The target is a Gnk2-homologous domain-containing protein from Linum, possibly a single domain of it.

Target sequence: MFAAGLSLCGRGVPQNPKTYFASVEKVLGELVHSTPGKDTFIDKAKSGKVSGAAACYTEKPATCKSCLQHTKARLERCKGSTSGGNFNEVCNMEFWRTGDN

Starting minibinder sequence: MSAAERILNALLNLSKKMIENESSVEIGRVGPIVLIAEKDKDGKIKIKAINYPGGTVAIDITEKDADEVLEKFVKGLEENLNLDVEVHQ

Computed backbone of the complex, before any changes:
Amino acid sequence: MFAAGLSLCGRGVPQNPKTYFASVEKVLGELVHSTPGKDTFIDKAKSGKVSGAAACYTEKPATCKSCLQHTKARLERCKGSTSGGNFNEVCNMEFWRTGDN
Amino acid sequence: MSAAERILNALLNLSKKMIENESSVEIGRVGPIVLIAEKDKDGKIKIKAINYPGGTVAIDITEKDADEVLEKFVKGLEENLNLDVEVHQ
């Protein structure tokens, strides 16, 4: 069960929102699978113009993956924005336009 | 327990876990915004959201009225840091 949290979207608008968000989905999808396998439970990824990061604050890989899957779904509300993030007690995940961070 | 209380308690518990013996720790990022937990000299934990060219929005999660605290934090994020914020459970 994931704790309550905050979902934050930036207000920048990408030039090609559909293409941009497809890259977001690819980056976040990669992070859902890769982050639970890291010793640190932290990873970063990049695809096209999009960068992303994820961290889990749990020591359980399955819980980390479930939280990141949930978090990726919540970030769909940030479609059309260059940046977004979701933060809760178990994990966080974010994306941004490469070069902006 | 209200949604605001749940969110603030979750942030407090995460901050206590991550800060350990340090005076501050990064607990998350959202684009250009960095979320930082800081411990003051009295041991109270405060959470700040910082946008490097813009400004700072802060909360004191030890205050009594959770709904008011969260409302002010969200309003600050929206108005001062130009974010679209959703509170969820």

All structures and outcomes here are computed predictions, not measurements.

## Design 1: L35F

Binder L35, in strand 2, rests against target F87. Predicted binding after L35F is about the same, and the starting design remains the running best. The new ring meets target L8 instead, apparently trading one hydrophobic contact for another.

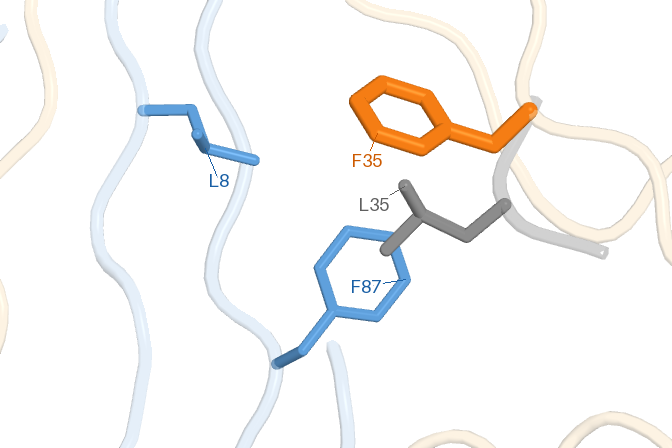
L35F near target L8 and F87, with the old side chain gray, the new one orange and target residues blue. In every panel, a dashed line is a polar contact in that particular model; some don't hold up in repeat predictions, and the text doesn't count them.

## Design 2: V30I, L35F, E68K, Q89H

Binder V30, in strand 1, contacts target L8 and G84, and L35 contacts target F87. Binder E68 has no steady partner, and Q89 grazes target A4. The complex bearing these edits is likely tighter, and this becomes the running best.

I30 additionally reaches target G85, and binder R6 gains a salt bridge to target E89, though binder E86 loses one to target R74. The other edited residues make little or no contact. Isoleucine may better fill the space over the target's glycines, but no edit can take sole credit.

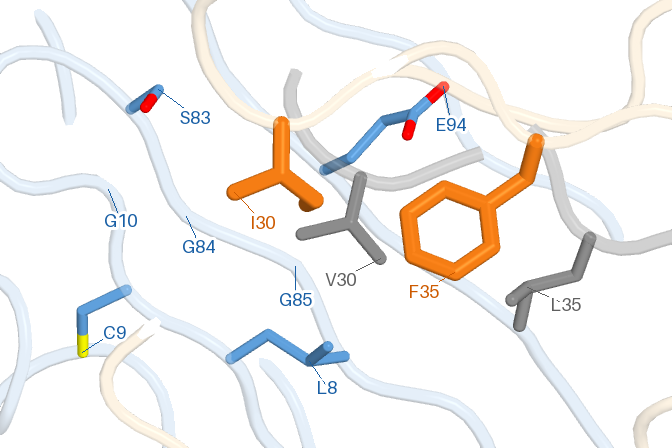
V30I and L35F near target L8, G84 and G85.

## Design 3: I30M

Binder I30 covers target L8, G84 and G85. After I30M, the binder is expected to roughly match the running best in affinity, so isoleucine stays. Methionine keeps target L8 and G84 and exchanges G85 for S83 and E94, suggesting room for a flexible hydrophobic chain.

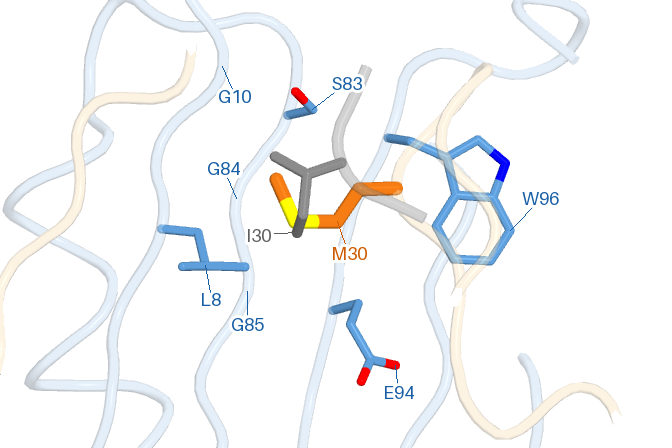
I30M among target L8, S83, G84, G85 and E94.

## Design 4: L14A, I30V, F35L, V69I

Binder L14, in helix 1, lies against target Y57 and F87, while V69 has no steady contact. I30 and F35, both near target L8, revert to their starting residues. The modelled grip is thereby loosened.

A14 reaches only target Y57, and V30 gives up target G85, although L35 regains target F87. Smaller side chains at 14 and 30 plausibly leave the interface underfilled.

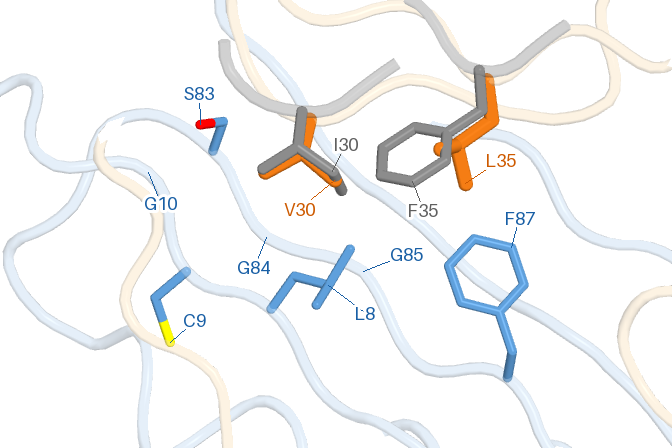
I30V and F35L near target L8, G85 and F87.

## Design 5: R6K, I7M, F73M, N82Q

In helix 1, binder R6 forms a salt bridge with target E89, and I7 lies along target A4, G5 and L6. Binder F73 brushes target L6, and N82 makes a backbone hydrogen bond to target R11. These edits probably impair binding severely.

K6 has no steady partner, M7 loses target A4, and Q82 scarcely reaches target R11, while M73 settles against target L6. Losing polar anchors at two sites may explain the drop.

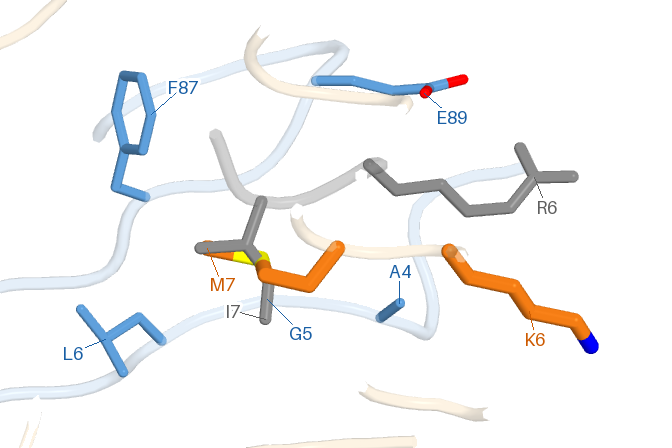
I7M and R6K near target A4, G5, L6 and E89.

## Design 6: R6N

Binder R6 leans on target A4 as well as pairing with target E89. Predicted binding after R6N is weaker. The short, neutral asparagine loses the salt bridge and only skims target A4. Binder N13 picks up a hydrogen bond to target E89, but this single edit suggests that arginine's reach and charge are worth more.

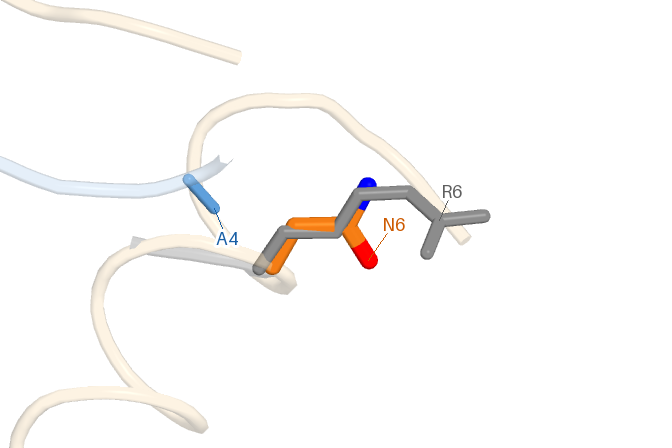
R6N beside target A4, with the old binder laid onto the new pose.

## Design 7: P53K

Binder P53 sits in a loop with no steady target contact. The complex bearing P53K is likely tighter, and it becomes the running best. K53 has no steady contact either, but binder F35 now meets target F87 and binder F73 meets target L6. The effect may be indirect, as contacts at position 53 do not explain it.

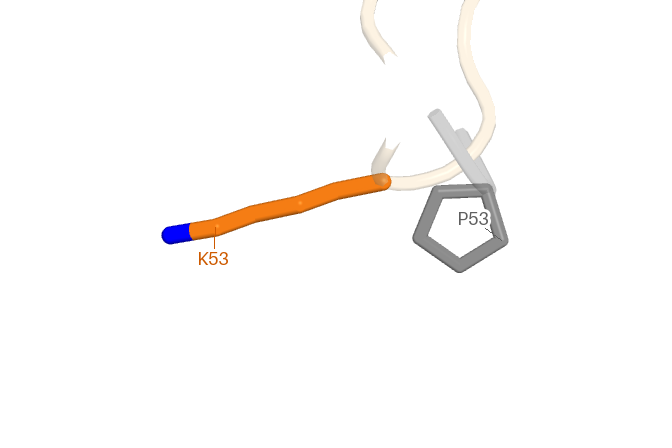
P53K, with no target residue close enough to be drawn.

## Design 8: L14E, I30V, E86R, V87L

Binder L14 touches target Y57, F87 and N92, and I30 covers target L8, G84 and G85. In strand 5, binder E86 forms a salt bridge with target R77, and V87 contacts target L6. After these edits, the binder is expected to lose affinity.

R86 keeps its backbone pairing with target S7 but puts a positive charge beside target R77. E14 retains only target Y57, now with a hydrogen bond, V30 loses target G85, and L87 makes only faint contact. Charge repulsion and poorer packing may both contribute.

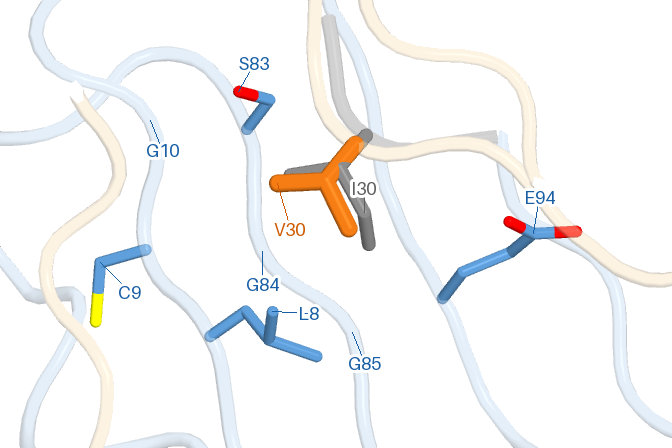
I30V near target L8, S83, G84 and G85.

## Design 9: L70P

Binder L70, in helix 2, rests on target L6. With L70P, the modelled grip is greatly loosened, and no reliable bound arrangement emerges. Proline lacks the backbone hydrogen-bond donor that a helix needs, so it may disrupt the fold as well as remove a hydrophobic contact.

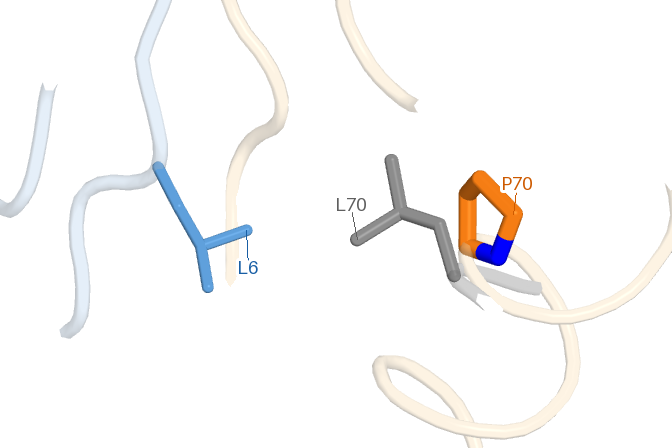
L70P beside target L6.

## Design 10: N13K, M18K, T56V, N80I

In helix 1, binder N13 grazes target Y57 and M18 contacts target I42. Binder T56 and N80 have no steady partners. These edits probably improve binding, and all four enter the running best.

K13 now lies against target Y57, K18 only brushes target A55, and binder I30 adds target C9. Lysine's long chain suits an aromatic face, which may help. V56 and I80 remain off the interface, but an effect through the fold cannot be excluded.

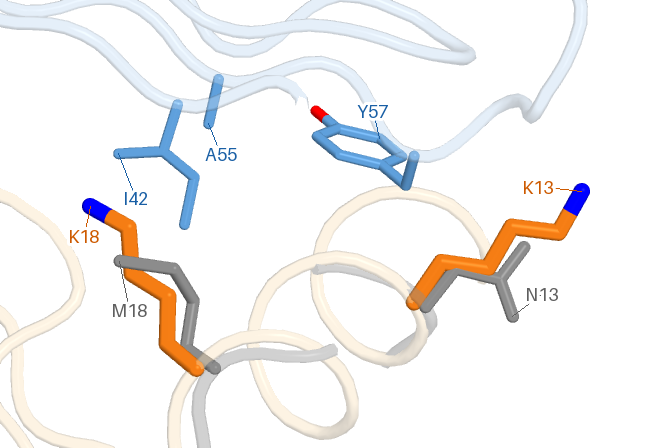
N13K and M18K near target I42, A55 and Y57.

## Design 11: R6V, K13L, K17F, I30L

Binder K17, in helix 1, hydrogen-bonds to the backbone of target T40 and C56 and lies among target F41, I42 and Y57. Binder R6 pairs with target E89, K13 meets target Y57, and I30 covers target L8, C9, G84 and G85. Predicted binding after these edits is much weaker.

F17 keeps only a faint contact with target C56, and L13 leaves target Y57. V6 touches target E89 without a salt bridge, and L30 loses target C9 and G85. The hydrophobic replacements in helix 1 cannot make the former polar bonds, a likely part of the loss.

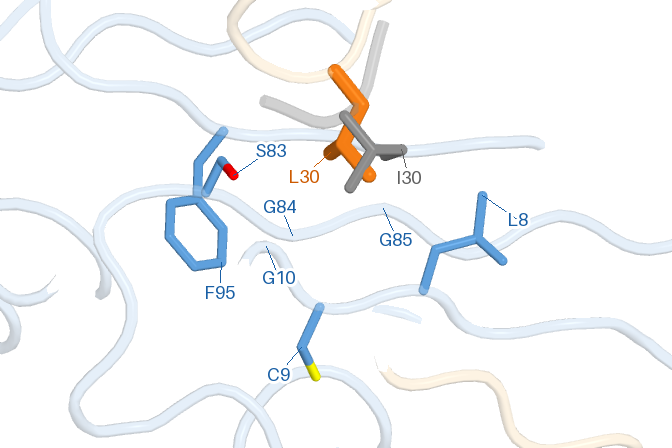
I30L near target L8, C9, S83, G84 and G85.

## Design 12: A3E, K13R, I30D, L77N

Binder A3 and L77 lightly touch target A4 and L8, respectively. Binder K13 contacts target Y57, and I30 fills the site beside target L8. The complex bearing these edits is likely far looser, and the binder cannot be placed with confidence. Putting aspartate and asparagine near a target leucine may cost them their water without supplying polar partners.

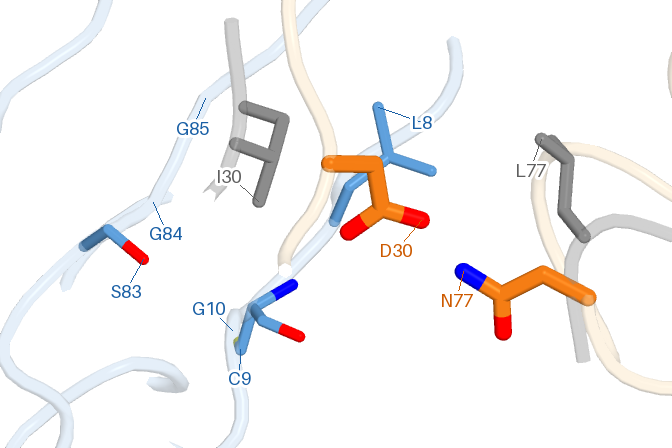
I30D and L77N near target L8, C9 and G84, with the variant laid onto the earlier design's pose.

## Design 13: A3S

Binder A3, early in helix 1, just reaches target A4. After A3S, predicted affinity is on a par with the running best, which keeps alanine. Serine makes the same glancing contact, so either small residue seems acceptable at this edge.

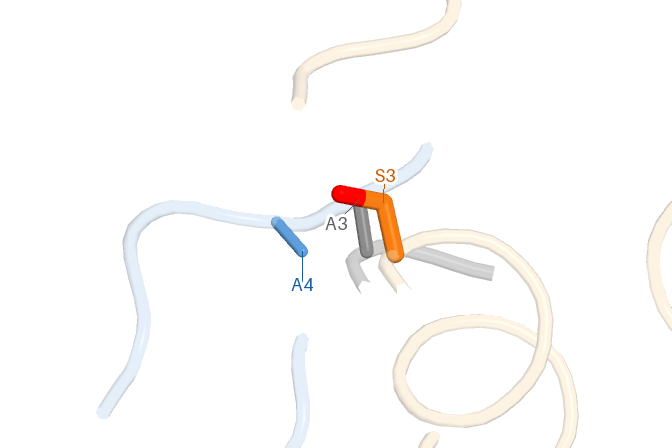
A3S beside target A4.

## Design 14: L14Y, G31N, V85R, H88Y

Binder L14 contacts target Y57, F87 and N92, and the G31 backbone hydrogen-bonds to target S83. In strand 5, binder V85 meets target L8, while H88 bonds to target G5 and S7 and touches target R74. With these edits, the modelled grip is sharply loosened, leaving no dependable pose. Arginine at a hydrophobic contact and extra bulk at the other sites are all plausible causes.

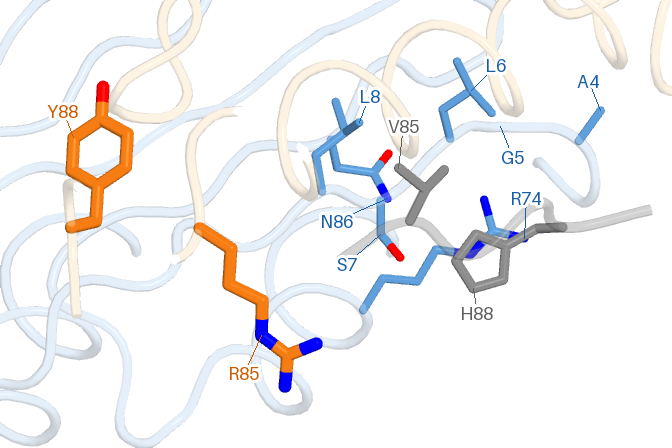
H88Y and V85R near target G5, S7, L8 and R74, with the variant laid onto the earlier design's pose.

## Design 15: G31A, F35T, L83V, H88D

Binder G31 bonds to target S83, F35 contacts target F87, L83 skims target L8 through R11, and H88 bonds to target G5 and S7. These edits probably impair binding greatly.

A31 loses its hydrogen bond and T35 has no steady contact. D88 trades the bond to target S7 for one to target N86 and a salt bridge with target R74, and V83 engages target L8 and R11. These gains apparently cannot offset the losses, which extend to binder helix 1.

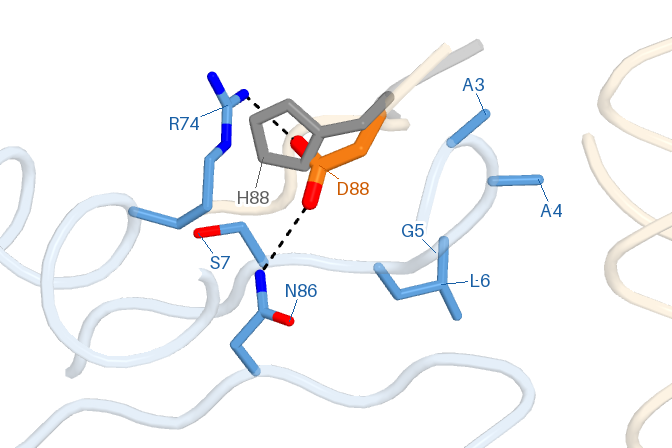
H88D near target G5, S7, R74 and N86.

## Design 16: L11A, L77T, D84S, V85M

Binder L11 contacts target F87, while V85 and, faintly, L77 touch target L8. Binder D84 pairs its backbone with target C9 and its charge with target R77. Predicted binding after these edits is far weaker, with no trustworthy placement of the binder. Serine cannot form the salt bridge and alanine offers less hydrophobic surface, though the separate effects are unknown.

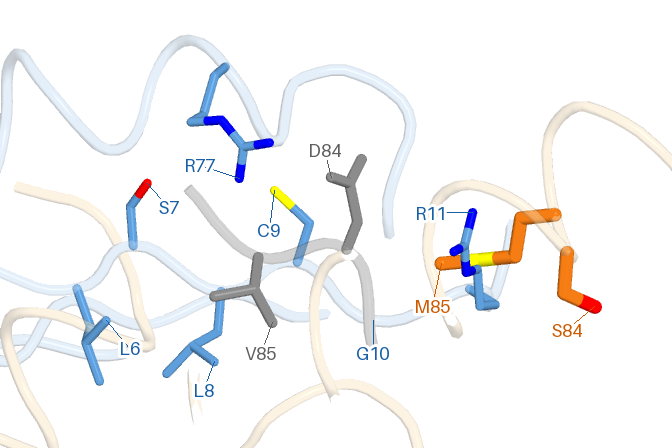
D84S and V85M near target L8, C9 and R77, with the variant laid onto the earlier design's pose.

## Design 17: A3W, K18Y, L83A, V85D

Binder A3, K18 and L83 only brush the target, whereas V85 sits against target L8. The complex bearing these edits is likely much looser, and its geometry is uncertain. Aspartate facing that leucine is a reasonable suspect because burying a charge is costly, but it is not tested alone.

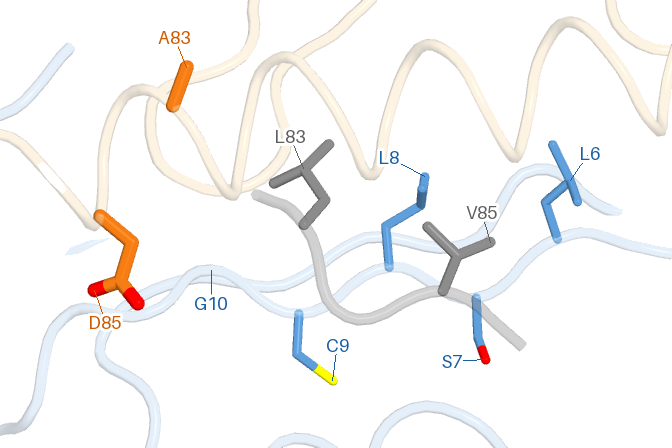
V85D and L83A near target L8 and C9, with the variant laid onto the earlier design's pose.

## Design 18: I7V

Binder I7 lies along target A4, G5 and L6. After I7V, the binder is expected to show a loss in affinity. Valine keeps those partners, but binder K13 slips from target Y57 and binder K17 loses its packing against target C56. Removing one carbon may change how helix 1 sits, although the local contacts do not explain the result.

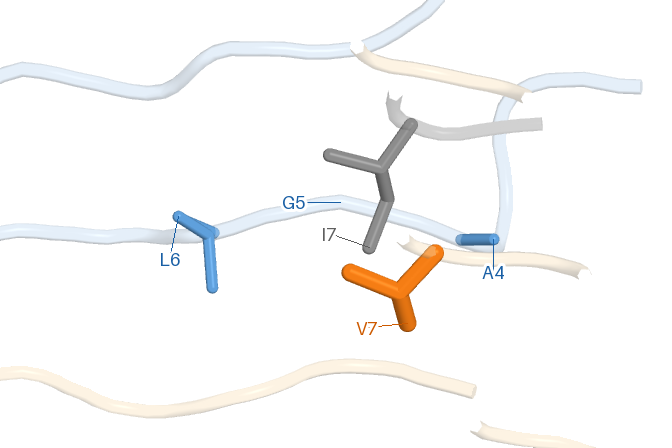
I7V against target A4, G5 and L6.

## Design 19: I7L, I30D, N82D, H88D

Binder I7 contacts target A4 through L6, and I30 covers target L8, C9, G84 and G85. Binder N82 bonds to target R11, and H88 to target G5 and S7. With these edits, the computed grip is greatly loosened.

D82 and D88 form salt bridges with target R11 and R74, respectively. However, L7 loses target A4, D30 keeps only target L8 while bonding to target S83, and binder L11 and L14 leave target F87. The new charge pairs seem a poor exchange for the lost packing.

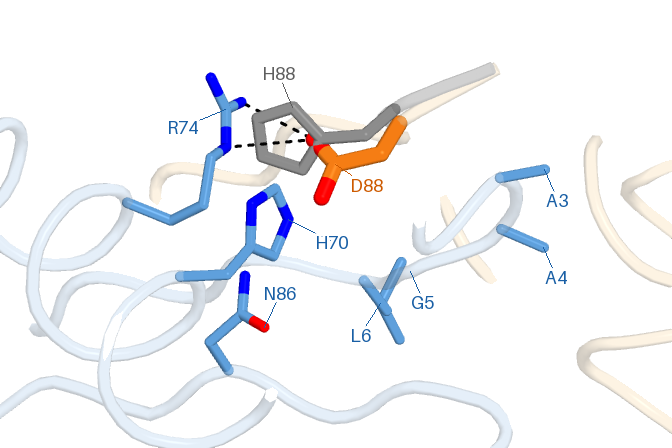
H88D near target G5, R74 and N86.

## The overall best

Design 10 is the overall best, with a confidently modelled interface and much stronger predicted binding than the start. It carries N13K, M18K, V30I, L35F, P53K, T56V, E68K, N80I and Q89H.

Final sequence: MSAAERILNALLKLSKKKIENESSVEIGRIGPIVFIAEKDKDGKIKIKAINYKGGVVAIDITEKDADKVLEKFVKGLEEILNLDVEVHH

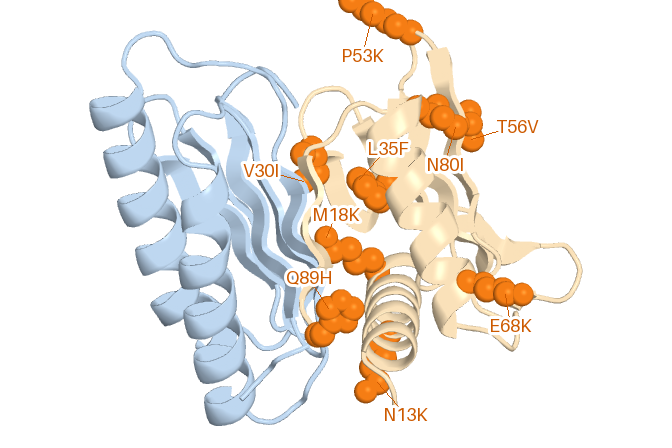
The final complex, with the target pale blue, the binder pale orange and side chains that differ from the start as orange spheres.

## What this target wants

The predictions favor a binder strand whose D84, E86 and H88 pair by backbone with target C9, S7 and G5. The two acids also engage target R77, while binder V85 and V87 cover target L8 and L6. Hydrophobic side chains extend this surface: binder I7 and L70 meet target L6, and binder L11, L14 and F35 meet target F87. Isoleucine is favored over valine at binder position 7, and isoleucine or methionine suits position 30, beside the backbone bond from binder G31 to target S83.

On helix 1, the predictions favor long, positive side chains: R6 for target E89, K13 for target Y57, and K17 for the backbone of target T40 and C56. Of these, only R6 is tested alone. Lysine is also favored over proline at binder position 53, despite making no steady contact.

The predictions argue against proline at binder position 70 and against shortening R6 or I7. Combined edits also warn, less specifically, against charge at binder positions 14, 30 or 85, a positive residue facing target R77, and salt bridges gained at the expense of hydrophobic packing.